Changing a minibinder against a Streptomyces LuxR-family regulator

The target, a LuxR-family transcriptional regulator from Streptomyces, has this sequence: MSAHSRIAVTLHTSDPIYRAGVDGLLRYRPELTLIDASDPTADIQVALIVTDTVEEPTLRLLREIKRTSTARSLLVVADIDETKLIDAAECGITGLLRRAEATADRLVQAITKAARGDGHLPDDLVNGVLNAFSHLRERLPSPVEQRLTELSDREIDVLRCLAAGLDTAQTGQKIGYSERTVKHIIKNLQTRLQLTNRTHLVAFAYENGYL

The 94-residue starting binder has this one: GESRRERRRRIRREARRIARRADPVVIVLILRRIKRSKNPKEAARRLRRSLKRIDKRDPENRRVFSEIIELLEELDPGDDPVVVLDVLADRVAS

In silico complex, binder last:
């Protein structure tokens, strides 16, 4: 068995329709294995909690999962307000997904992210953060600090590969881009950051906490 | 030693490293607790109160809170917590 190629997931729901629905979406996905929450023999990586709303029974379950296991909790909800989101976050959820966005592909994506400790956030929550914090950079004390270009996930992935010693062809192969695309990303980074070589790009990424 | 600008730059660098390893849900919680604070000590105090509500059996999330609190406490009193907040918001947006 290749444990790193299949994520062990438990499903927590009291609703048989939700249980059947999630089972139908995920049963044959090669990325994961659904395990009955009552099965004590499995080493669970992700606990998937599906509910309409977050109430005290949900919060008790989240706390119990944290008490008894190392599993990361992913919450799928129909509706959640800010107070309930805060309560769930304090109980240690790794990610949140709206039930309306819970297609098979999105569930697998969120489960995979949760398994590595990189939680999923719904689009409306991300947009709310962007709106609430849209002018933060303007509060920084100098124009230079205000103009610093944020590296995208794509750019960080390339730099991570370069830092690991991969050349551009190997980088493209590892992260799913052509070598031409990787070279383009590197050249654009060098131009935007006014850095002359790849070693300087990697050093910049480390110095500024991107890696 | 370290100038005020150098301290801000170091703190931003450290905050970015913490944020890259942290659960985005925890980052959103931190952001919501301190987004209106313009005083680093007030921001740190608010996070310490929130830390008390984080489940004690969740050491990874408690560590993230503690590390951010320490960075806020290292800022000069006249600096805006935006030095840290901006970095955390970028993590959520990425």
């Amino acid at each position: 068995m290749s444990a790193h190629s299949r994520i062990a997931v438990t499903l927590h729901t009291s609703d048989p329709i939700y249980r059947a629905g999630v089972d139908g979406l995920l049963r044959y996905r090669p990325e994961l294995t659904l395990i009955d929450a009552s099965d004590p023999t499995a080493d669970i990586q992700v606990a998937l909690i599906v509910t309409d709303t977050v109430e005290e029974p949900t919060l008790r379950l989240l706390r119990e999962i944290k008490r008894t296991s190392t599993a990361r909790s992913l919450l799928v909800v129909a509706d959640i307000d800010e107070t309930k989101l805060i309560d769930a976050a304090e109980c240690g959820i790794t990610g949140l997904l709206r039930r309306a966005e819970a297609t098979a592909d999105r569930l697998v994506q969120a489960i995979t992210k949760a398994a590595r400790g990189d939680g999923h956030l719904p689009d409306d929550l991300v947009n709310g953060v962007l709106n609430a914090f849209s002018h933060l950079r303007e509060r920084l004390p100098s124009p230079v600090e205000q103009r610093l270009t944020e590296l995208s996930d794509r750019e960080i992935d390339v730099l991570r590969c370069l830092a690991a010693g991969l050349d551009t062809a190997q980088t493209g192969q590892k992260i799913g881009y052509s070598e031409r695309t990787v070279k383009h990303i590197i050249k654009n980074l060098q131009t935007r950051l006014q850095l002359t070589n790849r070693t300087h790009l990697v050093a910049f990424a480390y110095e500024n906490g991107y890696l | 030693g370290e100038s005020r600008r150098e301290r801000r730059r170091r703190i931003r660098r450290e905050a970015r490293r913490i944020a890259r390893r942290a659960d985005p849900v925890v980052i959103v919680l931190i952001l919501r607790r301190i987004k209106r604070s313009k005083n680093p000590k007030e921001a740190a105090r608010r996070l310490r109160r929130s830390l008390k509500r984080i489940d004690k059996r969740d050491p990874e999330n408690r560590r993230v809170f503690s590390e951010i609190i320490e960075l806020l406490e290292e800022l000069d009193p006249g600096d805006d917590p935006v030095v840290v907040l901006d970095v955390l918001a970028d993590r959520v947006a990425s």

The site is a greasy stretch of the target, including Ile86, Ala89, Leu121, Val129, Phe133 and Leu136, bordered by charged residues such as Glu82, Glu90 and Arg137. The binder's second and fifth helices cover it, while the first reaches toward the target's C-terminus. All structures and binding effects here come from computation, not measurement. Each design changes the parent sequence, meaning the best binder so far.

We begin with Asp80→Glu + Asp86→Glu + Ala93→Val. The aspartates form salt bridges with the target's Arg139 and Arg137, and Ala93 touches its Leu130. The design is inferior by the score and has no reliable pose. All three side chains grow, so crowding is possible, but none can be singled out.

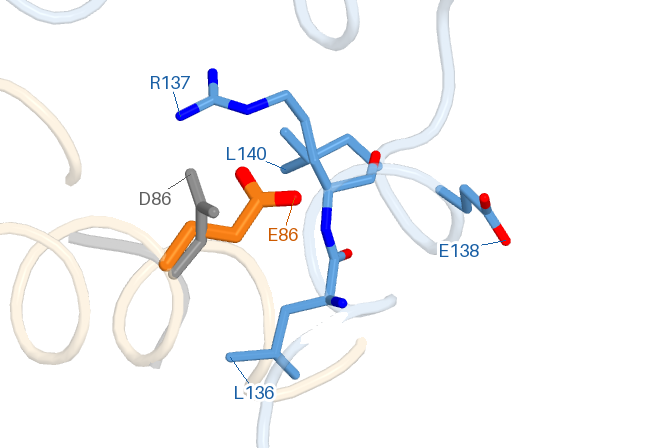
Asp86→Glu overlaid on the parent's pose near target Leu136 and Arg137, with the old side chain gray, the new one orange and target residues blue. In every panel, a dashed line is a polar contact in that particular model; the discussion ignores those that don't recur across predictions.

Val25→Ala trims a second-helix residue resting on the target's Ala89 and Ile93. By the score this is inferior, and the binder's placement becomes uncertain. In this parent, the two lost methyl groups may supply packing that the interface cannot spare.

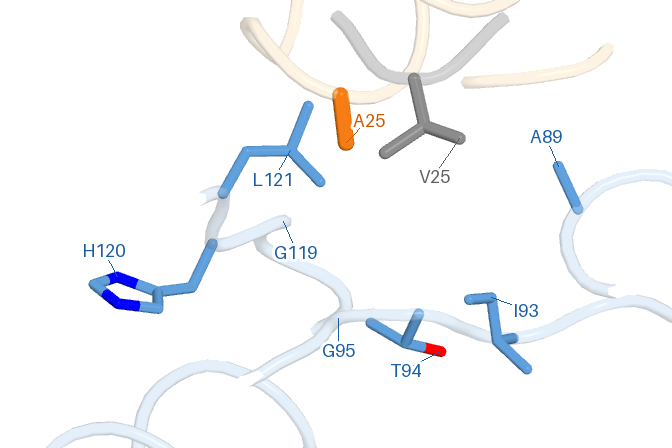
Val25→Ala beside target Ala89, Ile93 and Leu121.

Next comes Arg13→His + Ala89→Ser. Arg13 lies against the target's Glu207 and Asn208, and the binder's Ala89 against target Phe133. The pair is inferior by the score, with no dependable pose. Either the shorter reach of histidine or a hydroxyl beside an aromatic ring could be responsible.

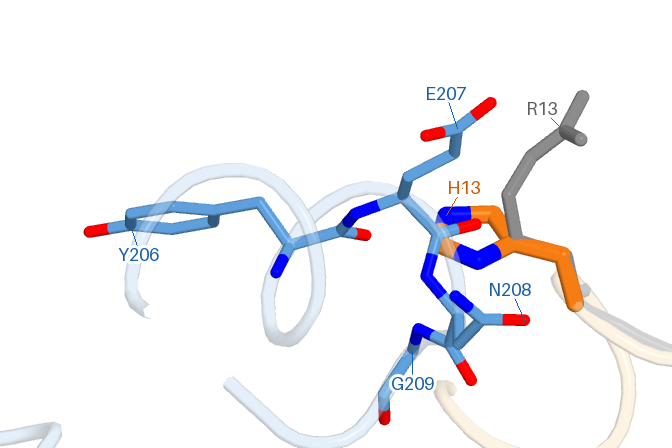
Arg13→His overlaid on the parent's pose near target Glu207 and Asn208.

Consider Arg12→Tyr + Arg17→Gln + Lys35→Tyr. On the target, Arg12 touches Leu140 near the like-charged Arg137, Arg17 hydrogen-bonds to the Tyr206 backbone, and Lys35 leans on Phe133. The result is inferior by the score. Three positive charges go at once, and without a trustworthy pose the cause stays open.

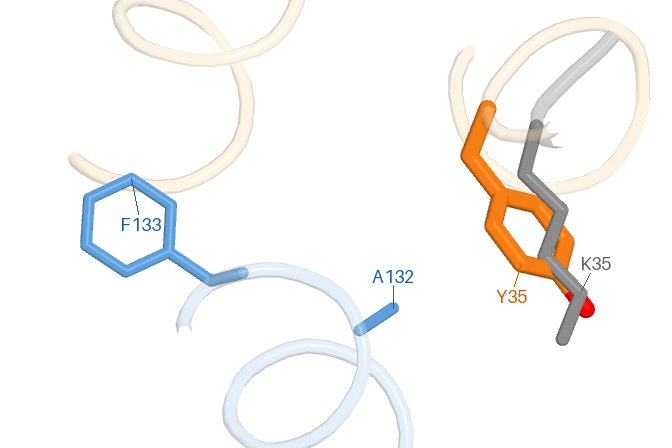
Lys35→Tyr beside target Ala132 and Phe133.

Leu31→Glu + Leu85→Ile alters binder leucines that meet the target's Phe133 and Leu136, respectively. This design is inferior by the score and finds no convincing pose. Burying a carboxylate against phenylalanine is probably costly, though isoleucine's different branching may also matter.

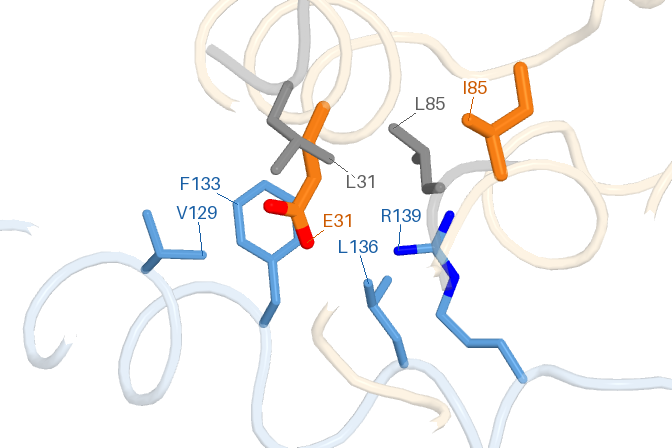
Leu31→Glu + Leu85→Ile overlaid on the parent's pose near target Phe133 and Leu136.

Arg32→Met replaces a second-helix residue that forms a salt bridge with the target's Glu82. It is superior by the score and becomes the parent sequence. Methionine settles against target Leu85, Ile86 and Val129, and the binder's Val25 gains contact with target Thr94 and Leu121. A flexible, nonpolar chain in this greasy patch seems worth more than the ion pair.

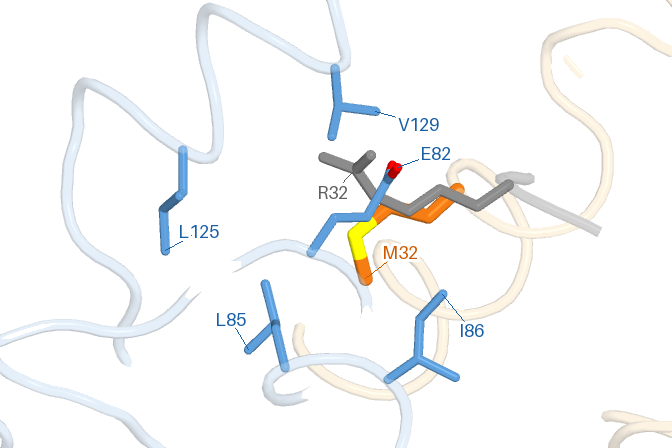
Arg32→Met among target Glu82, Leu85, Ile86 and Val129.

Now take Leu29→Phe + Arg53→Gln. Leu29 covers the target's Ile86, Ala89 and Glu90, while Arg53 pairs with its Asp87 and Glu90. By the score, the design is inferior. The pose shifts, and the ring meets target Leu85, Ala89, Ile93 and Leu121. Glutamine still touches Glu90 and gains a backbone hydrogen bond with target Lys66, but the salt bridges are gone. Their loss or the ring's bulk could explain the decline.

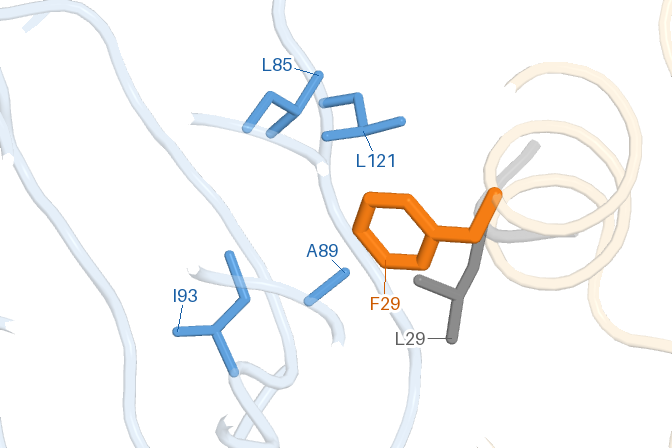
Leu29→Phe near target Leu85, Ala89 and Ile93, with the parent overlaid on the new pose.

In Arg8→Ile + Met32→Tyr + Arg53→Tyr, the old residues touch the target's Pro141, the patch around its Ile86, and its Asp87 and Glu90, respectively. The combination proves inferior by the score. Ile8 and Tyr53 make no lasting contact, and Tyr32 hydrogen-bonds to target Glu82, keeping Ile86 but leaving Leu85 and Val129. Both hydrophobic packing and charge pairing shrink, and either may matter.

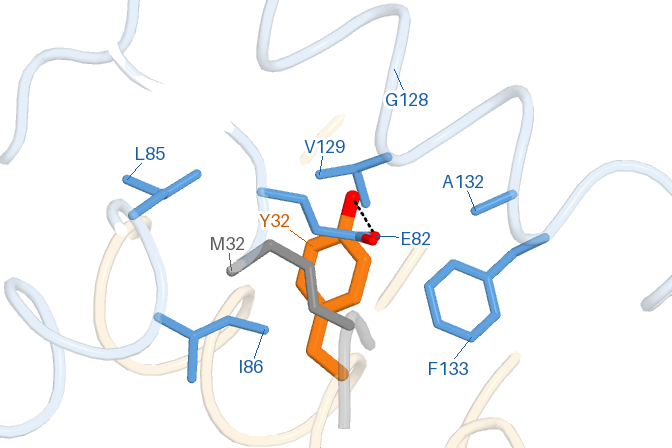
Met32→Tyr near target Glu82, Ile86 and Val129.

Arg16→Asn + Leu31→Lys + Asp80→Met changes three separate regions. Arg16 hydrogen-bonds to the target's Asn208 backbone and Tyr210, Leu31 sits on its Val129 and Phe133, and Asp80 pairs with its Arg139. This is far inferior by the score, with no reliable pose. Position 31 may tolerate neither charge, although the other changes also remove useful-looking groups.

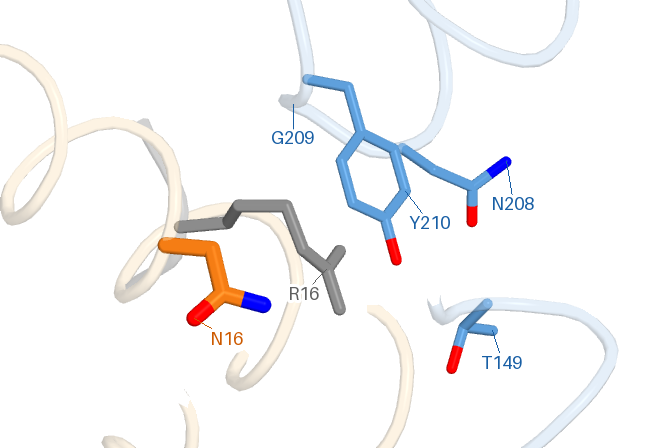
Arg16→Asn overlaid on the parent's pose near target Asn208, Gly209 and Tyr210.

We turn to Asp23→Ser + Pro24→Ala + Val28→Phe, around the start of the second helix, where the old residues touch the target's Thr94, Gly119 and Leu121, respectively. The design is superior by the score, and all three changes carry forward. Phe28 spans target Leu85, Leu121 and Val129, Ala24 makes a backbone hydrogen bond with target Asp118, and Ser23 only grazes that loop. The ring plausibly fills space that valine leaves empty, and alanine has a backbone NH that proline lacks, but the credit cannot be divided.

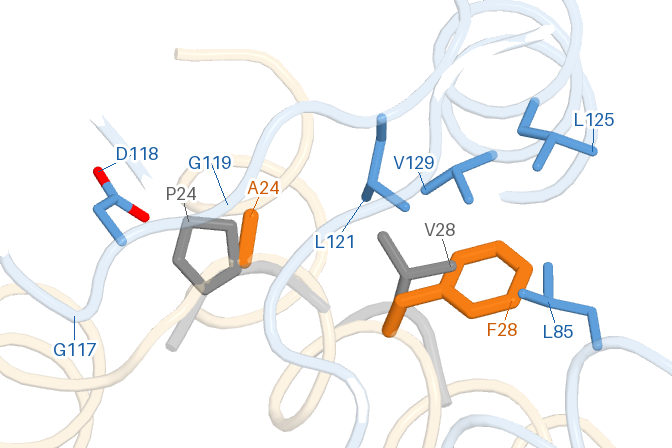
Val28→Phe + Pro24→Ala near target Leu85, Asp118, Leu121 and Val129.

Then comes Val25→Ala + Val92→Leu. Val25 now touches the target's Ala89, Ile93, Thr94, Gly95 and Leu121, and Val92, in the fifth helix, touches its Val129. Superior by the score, this becomes the parent sequence. Ala25 keeps Ile93 and Thr94, Leu92 reaches target Val126, and the binder's Leu31 and Met32 regain Val129. The same alanine was inferior earlier, so context seems to matter: perhaps Phe28 now supplies the packing, or Leu92 outweighs a loss.

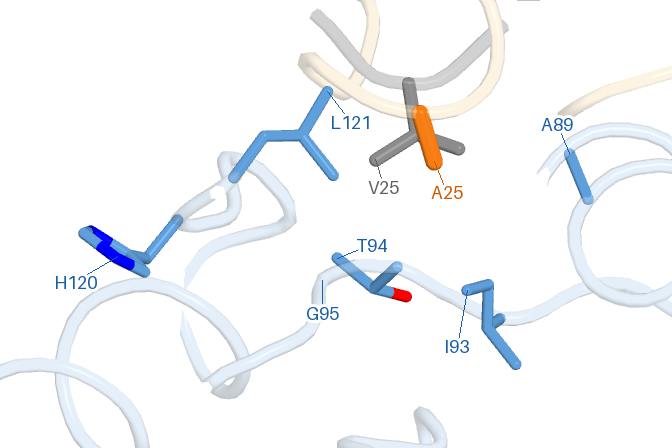
Val25→Ala beside target Ile93 and Thr94.

Arg33→Leu replaces a second-helix partner of the target's Glu90. The change is inferior by the score. Leucine finds no stable contact, and although the binder's Ser50 picks up a hydrogen bond to Glu90, that apparently cannot replace the salt bridge. Unlike its neighbour at 32, this position seems to need charge.

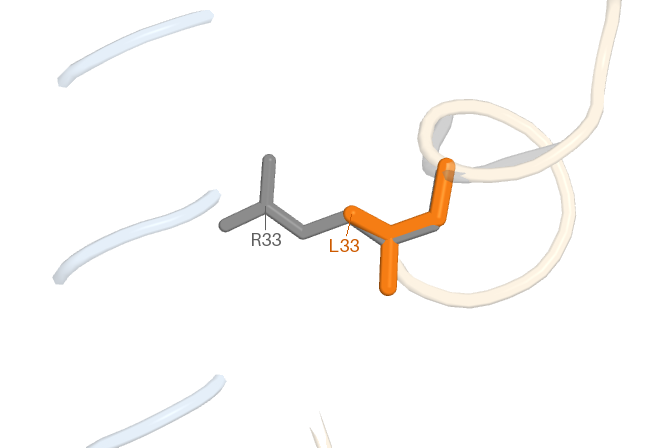
Arg33→Leu with the parent overlaid on the new pose and no target residue close enough to draw.

With Ser23→Tyr + Leu92→Lys, we change residues touching the target's Thr94 and Val126, respectively. By the score the result is far inferior, and no credible pose emerges. Tyrosine may crowd the loop, or lysine may bring charge onto a nonpolar surface.

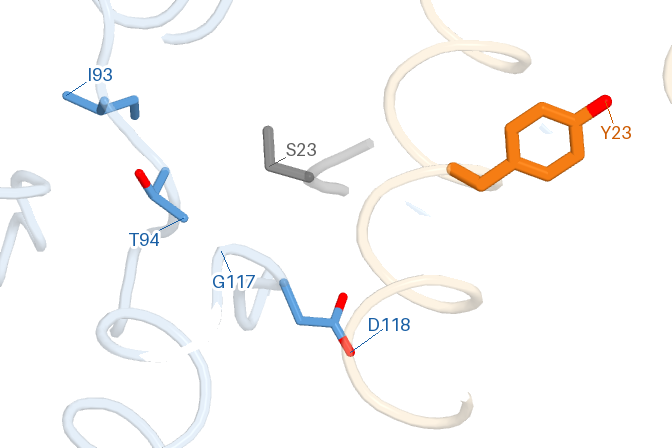
Ser23→Tyr overlaid on the parent's pose near target Thr94 and Asp118.

In Arg33→Leu + Asp79→Tyr + Asp86→Glu, Arg33 and Asp86 start out paired with the target's Glu90 and Arg137, while the loop residue Asp79 has no regular partner. The design is far inferior by the score. The pose moves, Leu33 and Tyr79 hold nothing steadily, and Glu86 only brushes Arg137. Leu33 is unfavorable alone, so it probably explains part of the drop.

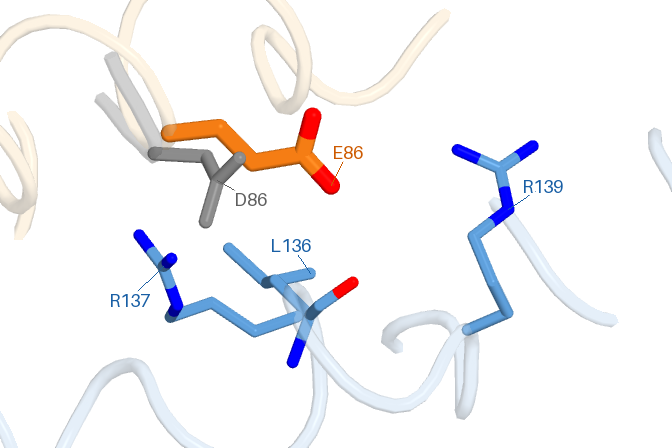
Asp86→Glu near target Arg137 and Arg139, with the parent overlaid on the new pose.

Asp86→Glu by itself lengthens the fifth-helix acid paired with the target's Arg137. It is about equal by the score, and the parent sequence stays. The pose shifts and glutamate pairs with target Arg154 instead, so one salt bridge may simply replace another. This change alone is therefore unlikely to explain the earlier declines that included it.

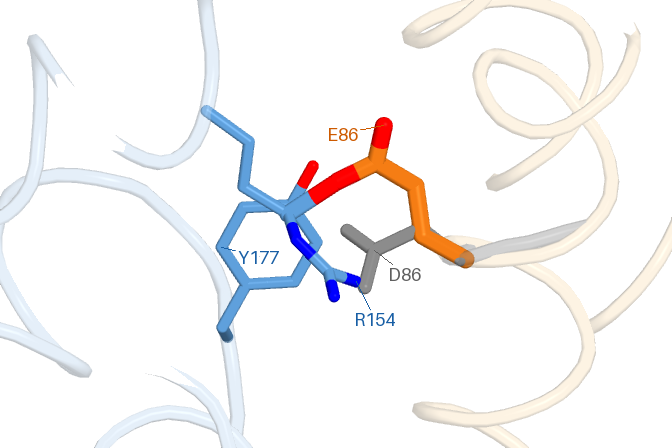
Asp86→Glu near target Arg154 and Tyr177, with the parent overlaid on the new pose.

Arg8→Gln + Arg20→Phe + Arg21→Glu alters the first helix, where Arg8 rests on the target's Pro141 and the others just skim its Asp153 and Gly117. This is far inferior by the score, with no dependable pose. Such light contacts do not explain the drop, though the large loss of positive charge might contribute.

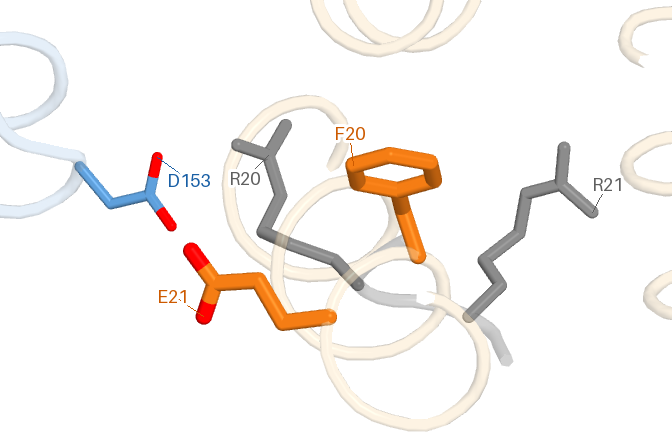
Arg20→Phe + Arg21→Glu overlaid on the parent's pose near target Asp153.

Val82→Leu enlarges a fifth-helix residue lying against the target's Leu136, Arg139 and Leu140. The score is essentially unchanged, and the parent sequence keeps valine. Leucine trades Arg139 for target Phe133 while retaining the other two, which suggests that either side chain fits.

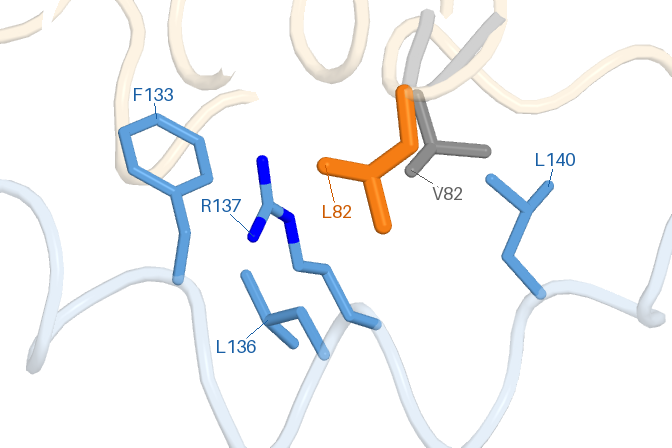
Val82→Leu among target Phe133, Leu136 and Leu140.

The best design overall carries Asp23→Ser + Pro24→Ala + Val25→Ala + Val28→Phe + Arg32→Met + Val92→Leu. It is far superior to the start by the score, with a confidently predicted interface, and its sequence is: GESRRERRRRIRREARRIARRASAAVIFLILMRIKRSKNPKEAARRLRRSLKRIDKRDPENRRVFSEIIELLEELDPGDDPVVVLDVLADRLAS

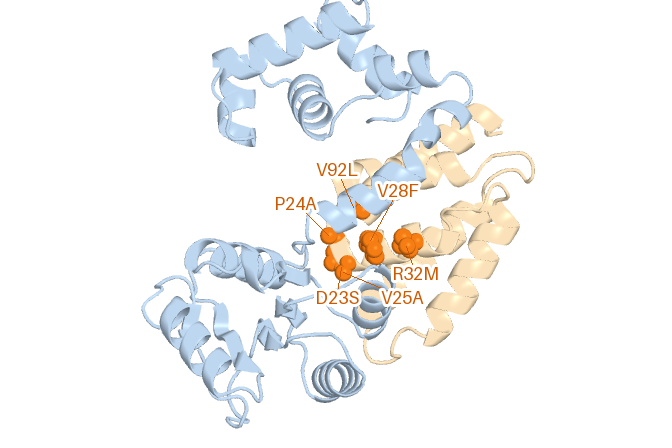
The final complex, with the target pale blue, the binder pale orange and side chains that differ from the start as orange spheres.

So what does this target want? The predictions favor a nonpolar centre on the binder's second helix: Phe28 against the target's Leu85, Leu121, Leu125 and Val129, a flexible Met32 against its Ile86 and Val129, and leucines at 29 and 31. The fifth helix extends that surface with Leu85, Leu92, and valine or leucine at 82. Small residues at 23 to 25 suit the target's Ile93, Thr94 and Leu121, though Ala25 is favored only alongside the other changes.

Around the edge, the predictions favor complementary charge: binder Arg33 and Arg53 toward target Glu90, and acids at 80 and 86 toward the target's arginines. They disfavor leucine at 33 and, less certainly because these changes came in groups, charge at 31 or 92, aromatic rings at 23, 29 or 32, and stripping arginines from the first helix.